The target is a relaxase/mobilization nuclease domain-containing protein from Phascolarctobacterium.

Target sequence, possibly a single domain: MAIVKTTTQNPKTLHGILQYIEDPNKTTSAFTSGSGISANYALEEMNLVKYVHHKTDRRQYKQFIVSFNEQESIMLSNEFLHQLAKEISKYFSFAYHTFWAIHLDNKNKHIHFIVNSVNTFTGEKLSFWKQELCDFKLFVDKLIQSYGLTPVKMYSHKASDEKQ

Starting nanobody (both chains are numbered sequentially): QVQLVESGGGLVRTGGSLRLSCAASGSDIGAIRFKWYRQAPGLQREWIATIFFGDIPVYASSVEGRFTGSRENEETVYLYLNNLEPEDTAVYYCEVLVFRTGKYYWGQGTQVTVSS

Structure prediction before any mutation:
């Protein structure tokens, strides 16, 4: 069962967080990409959206992390994780520029998603309530299941959908 | 800007089947997420299914195995109601989230009545 979490904004700048998650000790360019943007120009393209919509202050991004336990990490190839990350990123990239990196420096592989704080089309700031995080987690779990992968933690005598 | 049309409700006997539909319309909607709810007389609204983009369904335990959601296309979903029982009598509602705008829309509901 993949763990989905969000973090406080640290570093506070978009440049800082992109630089942090692109650390060559944790990932390579083959396992980073952008959705709605070019990976090489993620900072510039995301900041342009903020500038165009006049929302350059306050929260700069939202980070989501999808983490796999050691057993899942062994079963999932890095190439499959790349494909999965792209599909997961669509959840945000319909509305927000999104950059992601797969971190491979740990037994527990994980994917960092950096979502721009400003909607590309409307200029509204990303609002993410507890229910939206629950829905995102459900989407991630069911997307993984749709590839024929069933995490062990999801098997509990036909678990209720409301509790996921 | 977005209009929802629910249809397919009606009167059926116990053990019968119905197909509900929810169609979203508007210019350039983009990706949407559908949820189905129902509300029986005197009860609170109950979530019964979510259909994400990419036709990925999730069901409440109360209907899993009997109800099936599927996406016809980006703007239309069906909910197949099988082996209906009187307890399934309710007004069935569709909720849509438009990802591009973050806006939520609700339909007017469609009545399902299951007779003994």
């Amino acid at each position: 069962m993949a763990i989905v979490k969000t973090t406080t904004q640290n570093p506070k700048t978009l440049h800082g967080i992109l630089q942090y998650i692109e650390d060559p000790n944790k990932t390579t360019s083959a396992f980073t990409s952008g959705s709605g943007i070019s990976a090489n120009y993620a900072l510039e393209e995301m900041n342009l959206v903020k500038y165009v919509h006049h929302k350059t202050d306050r929260r700069q991004y939202k980070q989501f992390i999808v983490s796999f336990n050691e057993q899942e990490s062994i079963m999932l190839s890095n190439e499959f994780l790349h494909q999965l990350a792209k599909e997961i990123s669509k959840y945000f990239s319909f509305a927000y520029h999104t950059f992601w990196a797969i971190h491979l420096d740990n037994k527990n592989k994980h994917i960092h998603f950096i979502v721009n704080s400003v909607n590309t089309f409307t200029g509204e700031k990303l609002s993410f309530w507890k229910q939206e995080l629950c829905d995102f987690k459900l989407f991630v779990d069911k997307l993984i299941q749709s590839y024929g992968l069933t995490p062990v933690k999801m098997y509990s005598h036909k678990a209720s959908d409301e509790k996921q | 800007q977005v209009q929802l049309v629910e249809s397919g409700g009606g009167l059926v006997r116990t053990g019968g089947s119905l197909r509900l539909s929810c169609a979203a319309s508007g210019s350039d909607i983009g990706a949407i997420r559908f949820k189905w709810y129902r509300q029986a007389p005197g009860l609170q609204r109950e979530w019964i299914a979510t259909i994400f983009f990419g036709d990925i369904p999730v069901y409440a335990s109360s209907v899993e195995g009997r109800f099936t959601g599927s996406r016809e296309n980006e703007e239309t979903v069906y909910l197949y109601l099988n082996n209906l029982e009187p307890e399934d009598t309710a007004v069935y509602y569709c909720e849509v989230l438009v990802f591009r705008t973050g806006k939520y829309y609700w339909g007017q509901g469609t009545q399902v009545t299951v007779s003994s």

Every structure and binding outcome here comes from computational prediction rather than measurement.

The first round makes three replacements in the binder: I to V at position 56 in CDR2, and F to R at 99 and G to F at 102 in CDR3. I56 rests against the target's F139, K142 and L143, F99 meets its Y91 and F94, and G102 has no lasting partner. My guess from the predictions is that the trio strengthens binding, and it becomes the running best.

The pose shifts, and F102 nestles among the target's Y91, F92, Y96 and L126. R99 keeps F94, V56 only grazes K142, and the binder's K103 gains a salt bridge to the target's E124. Filling a largely aromatic patch with a ring plausibly helps, though this round cannot apportion credit.

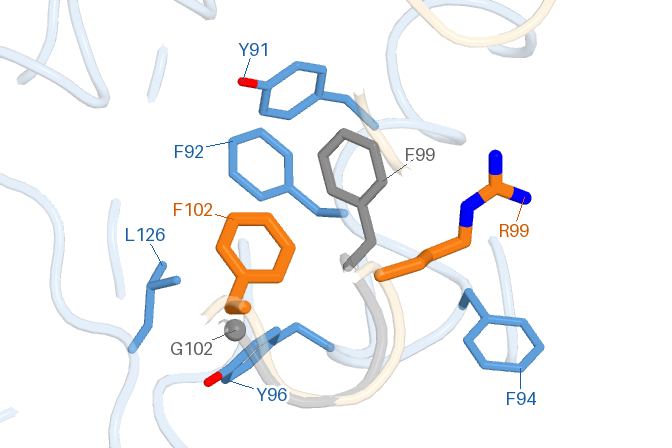
G102F and F99R near the target's Y91, F92, F94, Y96 and L126, with old side chains gray, new ones orange and target residues blue. Throughout, dashed lines are the polar contacts of just the one model drawn; the discussion ignores those that don't recur across predictions.

The next round combines I to Q at position 32 in CDR1, F to V at 53 in CDR2, and F to Y at 102. All three old residues touch the target's Y91, and F53 also meets its K90 and F139. In simulations of the complex, the variant is predicted to bind far less favorably than the running best. No reliable pose emerges. Disturbing several nonpolar contacts around Y91 at once may be too much.

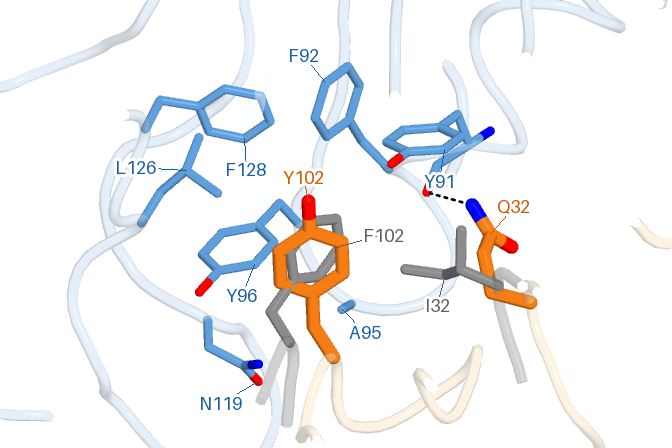
F102Y and I32Q with the target's Y91, F92, Y96, L126 and nearby residues.

Now comes F to W at position 52 in CDR2, where the ring lies against the target's Y91, D135, L138 and F139. For this variant, predicted affinity declines sharply. W52 trades Y91 for K142, and the binder's F53 loses the target's K90 and Y91. In this version of the loop, the larger ring may unseat its neighbor.

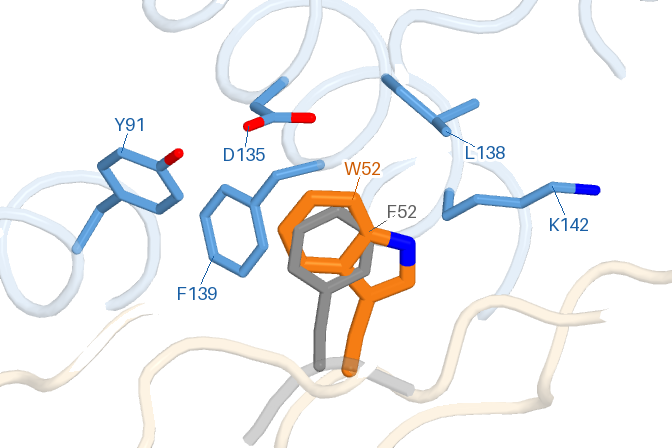
F52W beside the target's Y91, D135, L138, F139 and K142.

The following replacement is K to R at position 103 in CDR3, the salt-bridge partner of the target's E124. Introduced into the binder, it gives a computed affinity that is compromised. Arginine keeps the bridge, but the binder's F52 and F53 both lose the target's Y91. Local chemistry does not readily explain these distant losses.

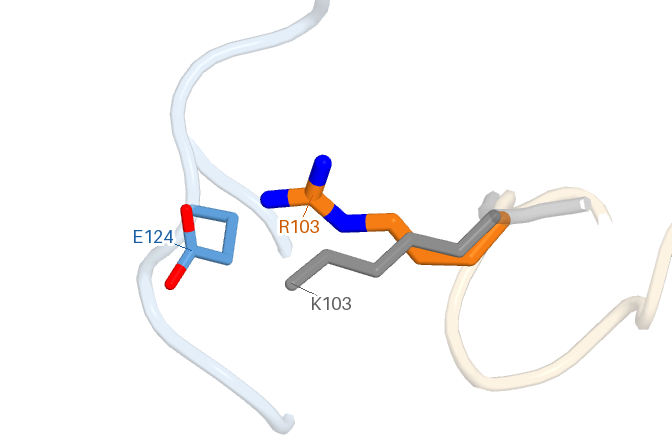
K103R with the target's E124.

Next is L to R at position 97 in CDR3, where leucine only brushes the target's Y91. As long as this replacement is included, the binder is expected to underperform the running best. R97 skims the target's Y91, S127 and E132 without forming a salt bridge, while the binder's F102 exchanges Y91 for A95. An unpaired charge may sit poorly here.

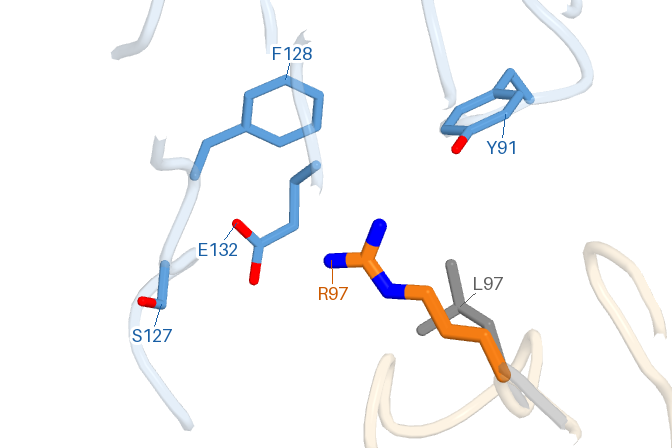
L97R near the target's Y91, S127, F128 and E132.

Another round tries R to Y at position 100 in CDR3. Arginine lies against the target's F94 and F121, with a backbone hydrogen bond to N119. The prediction, in summary: a setback. Y100 retains F94 and the hydrogen bond but loses F121, and the binder's F52 and F53 leave the target's Y91. A stiff ring may fit less easily than a flexible chain.

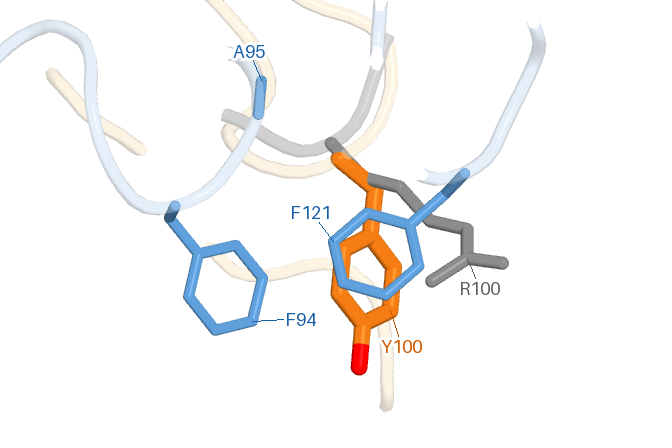
R100Y beside the target's F94, A95 and F121.

R to Y at position 100 is then joined by R to I at 33 in CDR1 and Y to I at 104 in CDR3. R33 forms a salt bridge with the target's D135, and Y104 hydrogen-bonds to its E132. My guess from the modelling is that this set greatly weakens binding. The complex has no dependable pose. Isoleucine cannot pair with either acid, a likely cost, although the individual effects are not separable.

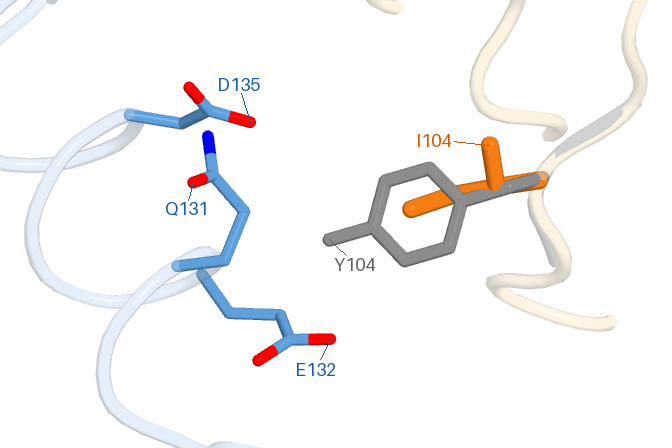
Y104I laid onto the earlier design's pose, near the target's Q131, E132 and D135.

Back in CDR2, the replacement is P to T at position 57, where proline makes no persistent target contact. In simulations, this variant is predicted to bind more favorably than the running best, and takes its place. T57 merely brushes the target's K142, and the binder's F102 adds the target's A95. These small changes explain little, but releasing proline's backbone constraint may let the loop settle.

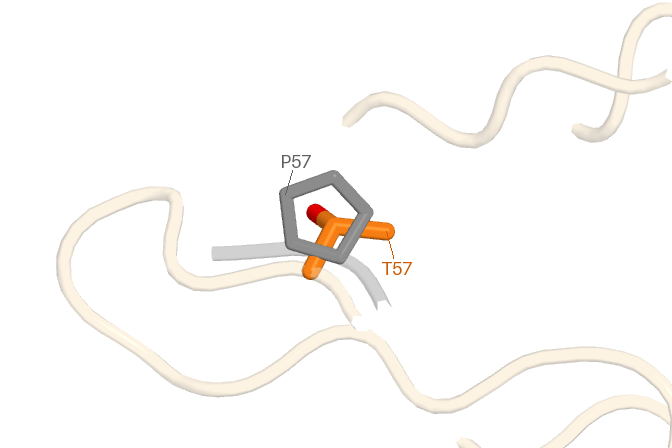
P57T, with no target residue close enough to be drawn.

The next round tests F to V at position 102, whose ring touches the target's Y91, F92, A95, Y96 and L126. Modelled affinity declines steeply. Valine reaches only Y96, and the pose moves. This isolated replacement suggests that the patch needs a large side chain to fill it.

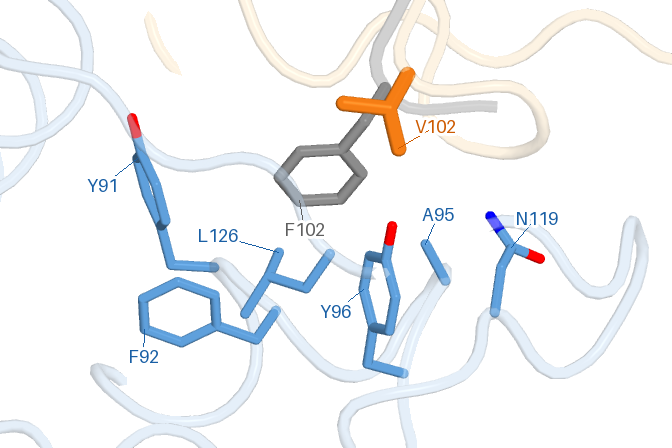
F102V with the target's Y91, F92, A95, Y96, N119 and L126.

Then comes F to E at position 53, which lies against the target's K90, Y91 and F139. Introduced into the binder, glutamate gives a predicted affinity that is badly compromised. E53 holds no stable contact, even with K90 available, and the binder's F52 loses the target's Y91 and D135. A carboxylate probably prefers water to this aromatic surface.

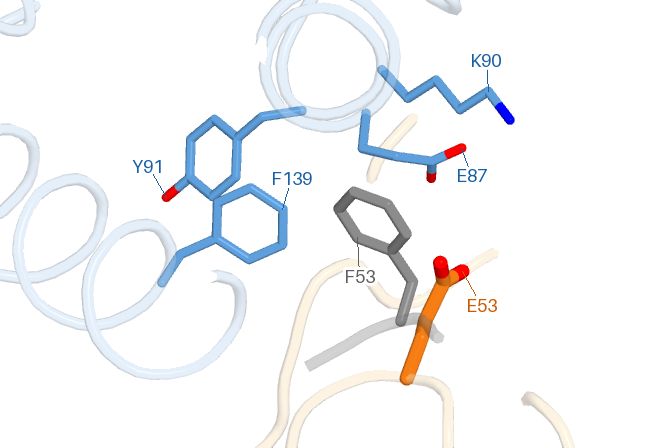
F53E near the target's E87, K90, Y91 and F139.

Three CDR2 replacements follow: F to L at position 52, F to W at 53 and T to D at 57. Both old rings touch the target's Y91 and F139, while T57 skims its K142. With these included, the binder is expected to fall far short of the running best. L52 keeps only the target's L138, W53 only F139, and D57 has no regular partner. Losing Y91 from both positions suggests that shape matters as well as hydrophobicity.

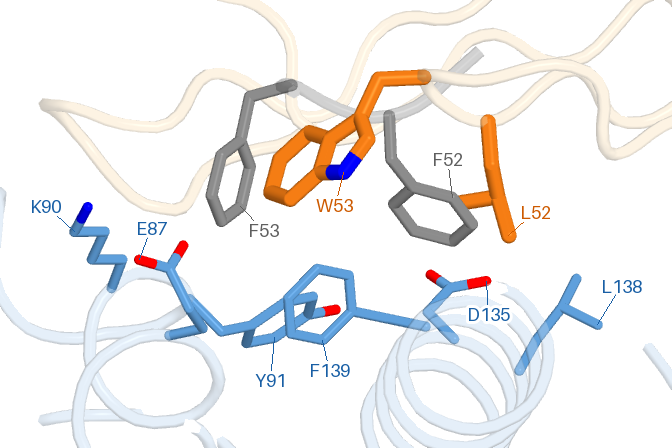
F52L and F53W with the target's K90, Y91, L138, F139 and nearby residues.

Another combination is F to Y at position 52, V to I at 56 and K to R at 103. On the target, F52 spans Y91, D135, L138 and F139, V56 now meets F139 and K142, and K103 pairs with E124. The computed summary: a roughly neutral change, so the running best stays. Y52 loses L138 but hydrogen-bonds to the backbone of D135, I56 adds L143, and R103 keeps the bridge. Gains and losses may cancel.

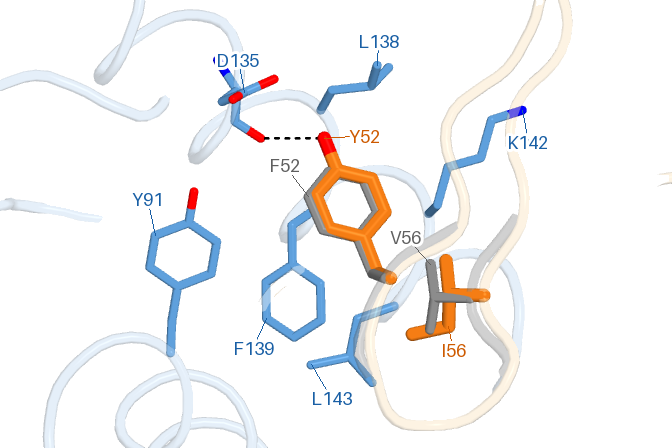
F52Y and V56I beside the target's Y91, D135, L138, F139, K142 and L143.

The next replacement is F to L at position 53, again the partner of the target's K90, Y91 and F139. My guess from the predictions is that it weakens binding. Leucine holds F139 alone. It remains nonpolar, but apparently lacks the flat shape that lets phenylalanine reach the others.

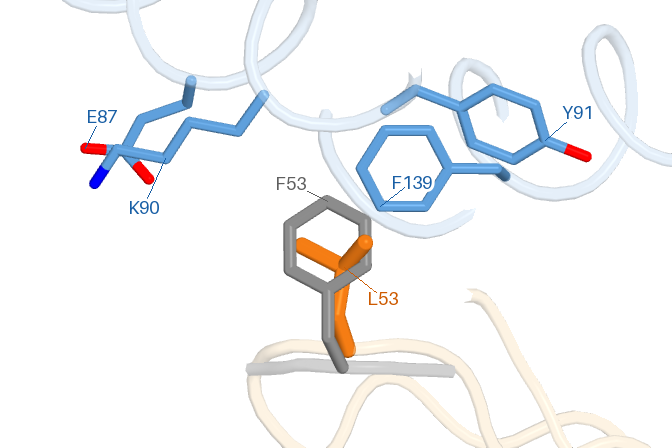
F53L near the target's E87, K90, Y91 and F139.

Further along CDR2 comes V to A at position 58, which rests on the target's L138 and K142. In simulations, the variant is predicted to bind more favorably and becomes the running best. Alanine keeps both contacts, the binder's V56 gains the target's L143, and F52 gives up the target's D135. A smaller side chain may let the loop lie closer to this helix.

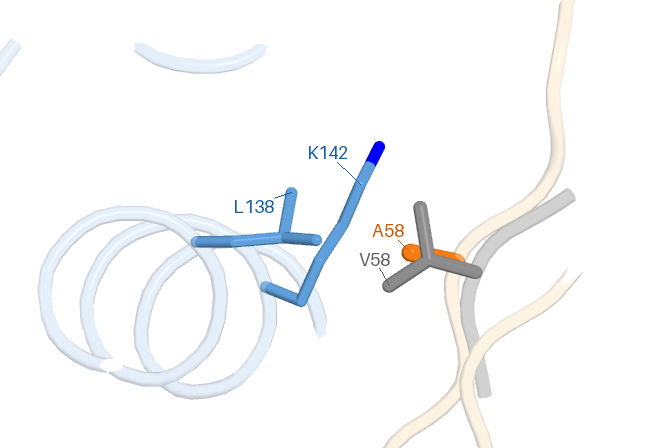
V58A against the target's L138 and K142.

The following round makes T to R at position 50, F to Y at 52 and F to I at 53, all in CDR2. T50 grazes the target's L138, while the rings share its Y91 and F139. For this variant, predicted affinity declines.

R50 forms a salt bridge with the target's D135 and Y52 hydrogen-bonds to it, but the binder's K35 loses its own bridge to that acid. I53 keeps only the target's F139. The new polar bonds may simply displace an existing one while packing suffers.

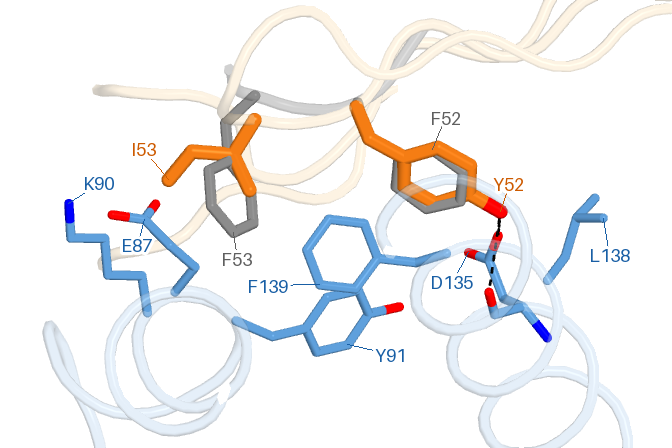
F52Y and F53I with the target's K90, Y91, D135, F139 and nearby residues.

Next come Y to G at position 59 in CDR2, L to N at 97 and R to Y at 100. Y59 has no lasting target contact, L97 brushes the target's Y91, and R100 engages its F94, N119 and F121. Together the replacements give a modelled affinity that is severely compromised.

G59 and N97 make no persistent contacts, Y100 keeps arginine's partners this time, and the binder's framework W47 loses the target's K163. These changes hardly explain so large a drop. Positions 59 and 97 may support the binder's own structure.

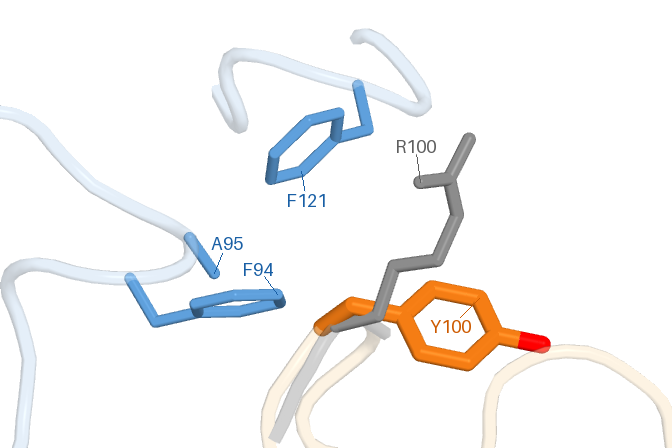
R100Y near the target's F94, A95 and F121.

F to W at position 52 returns, now alongside T57 and A58, with the old ring touching the target's Y91, L138 and F139. With it included, the binder is expected to track the running best closely, and the replacement is not kept. W52 loses Y91 and the binder's W47 loses the target's K163, but F53 now holds its contacts. The altered loop may accommodate tryptophan better, so an earlier result need not carry over.

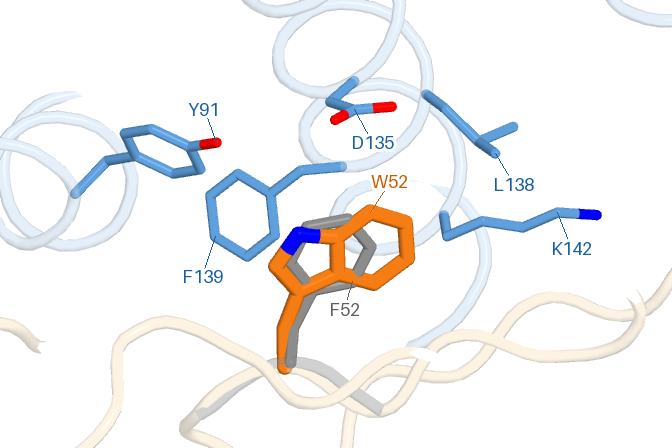
F52W with the target's Y91, D135, L138, F139 and K142.

Another round tries F to D at position 53, the ring against the target's K90, Y91 and F139. The predicted summary: a major setback. Like glutamate, aspartate finds no stable partner, and the binder's V56 also loses the target's F139. A short, charged side chain seems unable to cover this surface.

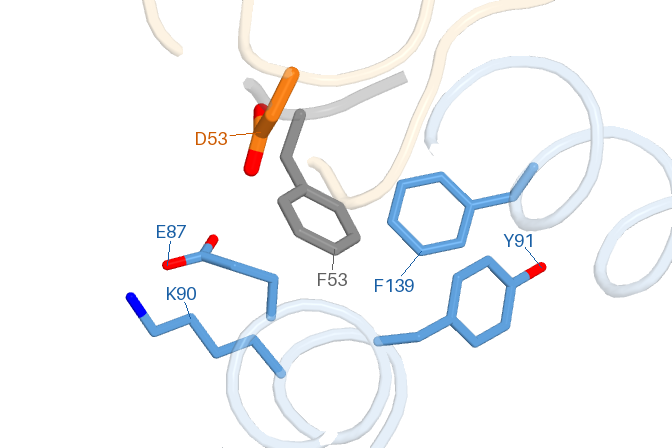
F53D near the target's E87, K90, Y91 and F139.

The best design overall carries I to V at position 56, P to T at 57, V to A at 58, F to R at 99 and G to F at 102. It is predicted to bind far better than the starting nanobody, with a confidently modelled interface.

Final sequence: QVQLVESGGGLVRTGGSLRLSCAASGSDIGAIRFKWYRQAPGLQREWIATIFFGDVTAYASSVEGRFTGSRENEETVYLYLNNLEPEDTAVYYCEVLVRRTFKYYWGQGTQVTVSS

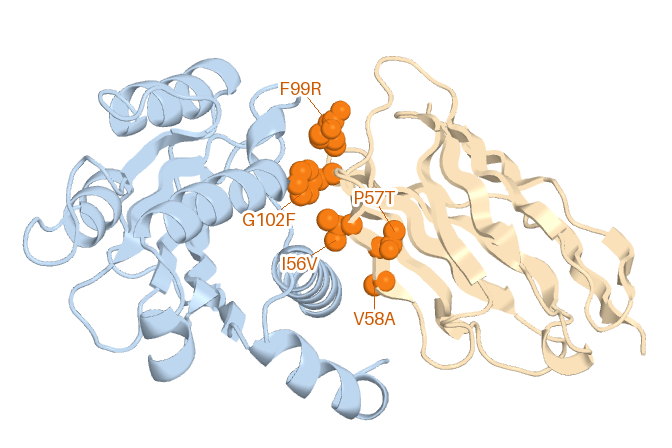
The whole final complex, with the target pale blue, the binder pale orange and side chains that differ from the start as orange spheres.

The predictions favor a binder that surrounds the target's Y91 with nonpolar side chains: I32 and phenylalanines at 52, 53 and 102. F53 also reaches the target's K90 and F139, while F102 fills the patch formed by its F92, A95, Y96 and L126. Position 52 tolerates other aromatics in some settings, without a clear gain. Beside the target's L138, F139, K142 and L143, the favored loop has compact V56 and A58, with threonine rather than proline between them.

Around this core, the predictions favor keeping the binder's R33 and K35 paired with the target's D135, K103 with E124 and Y104 with E132, although most of these are not tested alone. The binder's R99 and R100 cover the target's F94, with R100 also meeting F121 and N119. The predictions argue against acidic or aliphatic residues at binder position 53, a small side chain at 102, arginine at 97 and tyrosine at 100.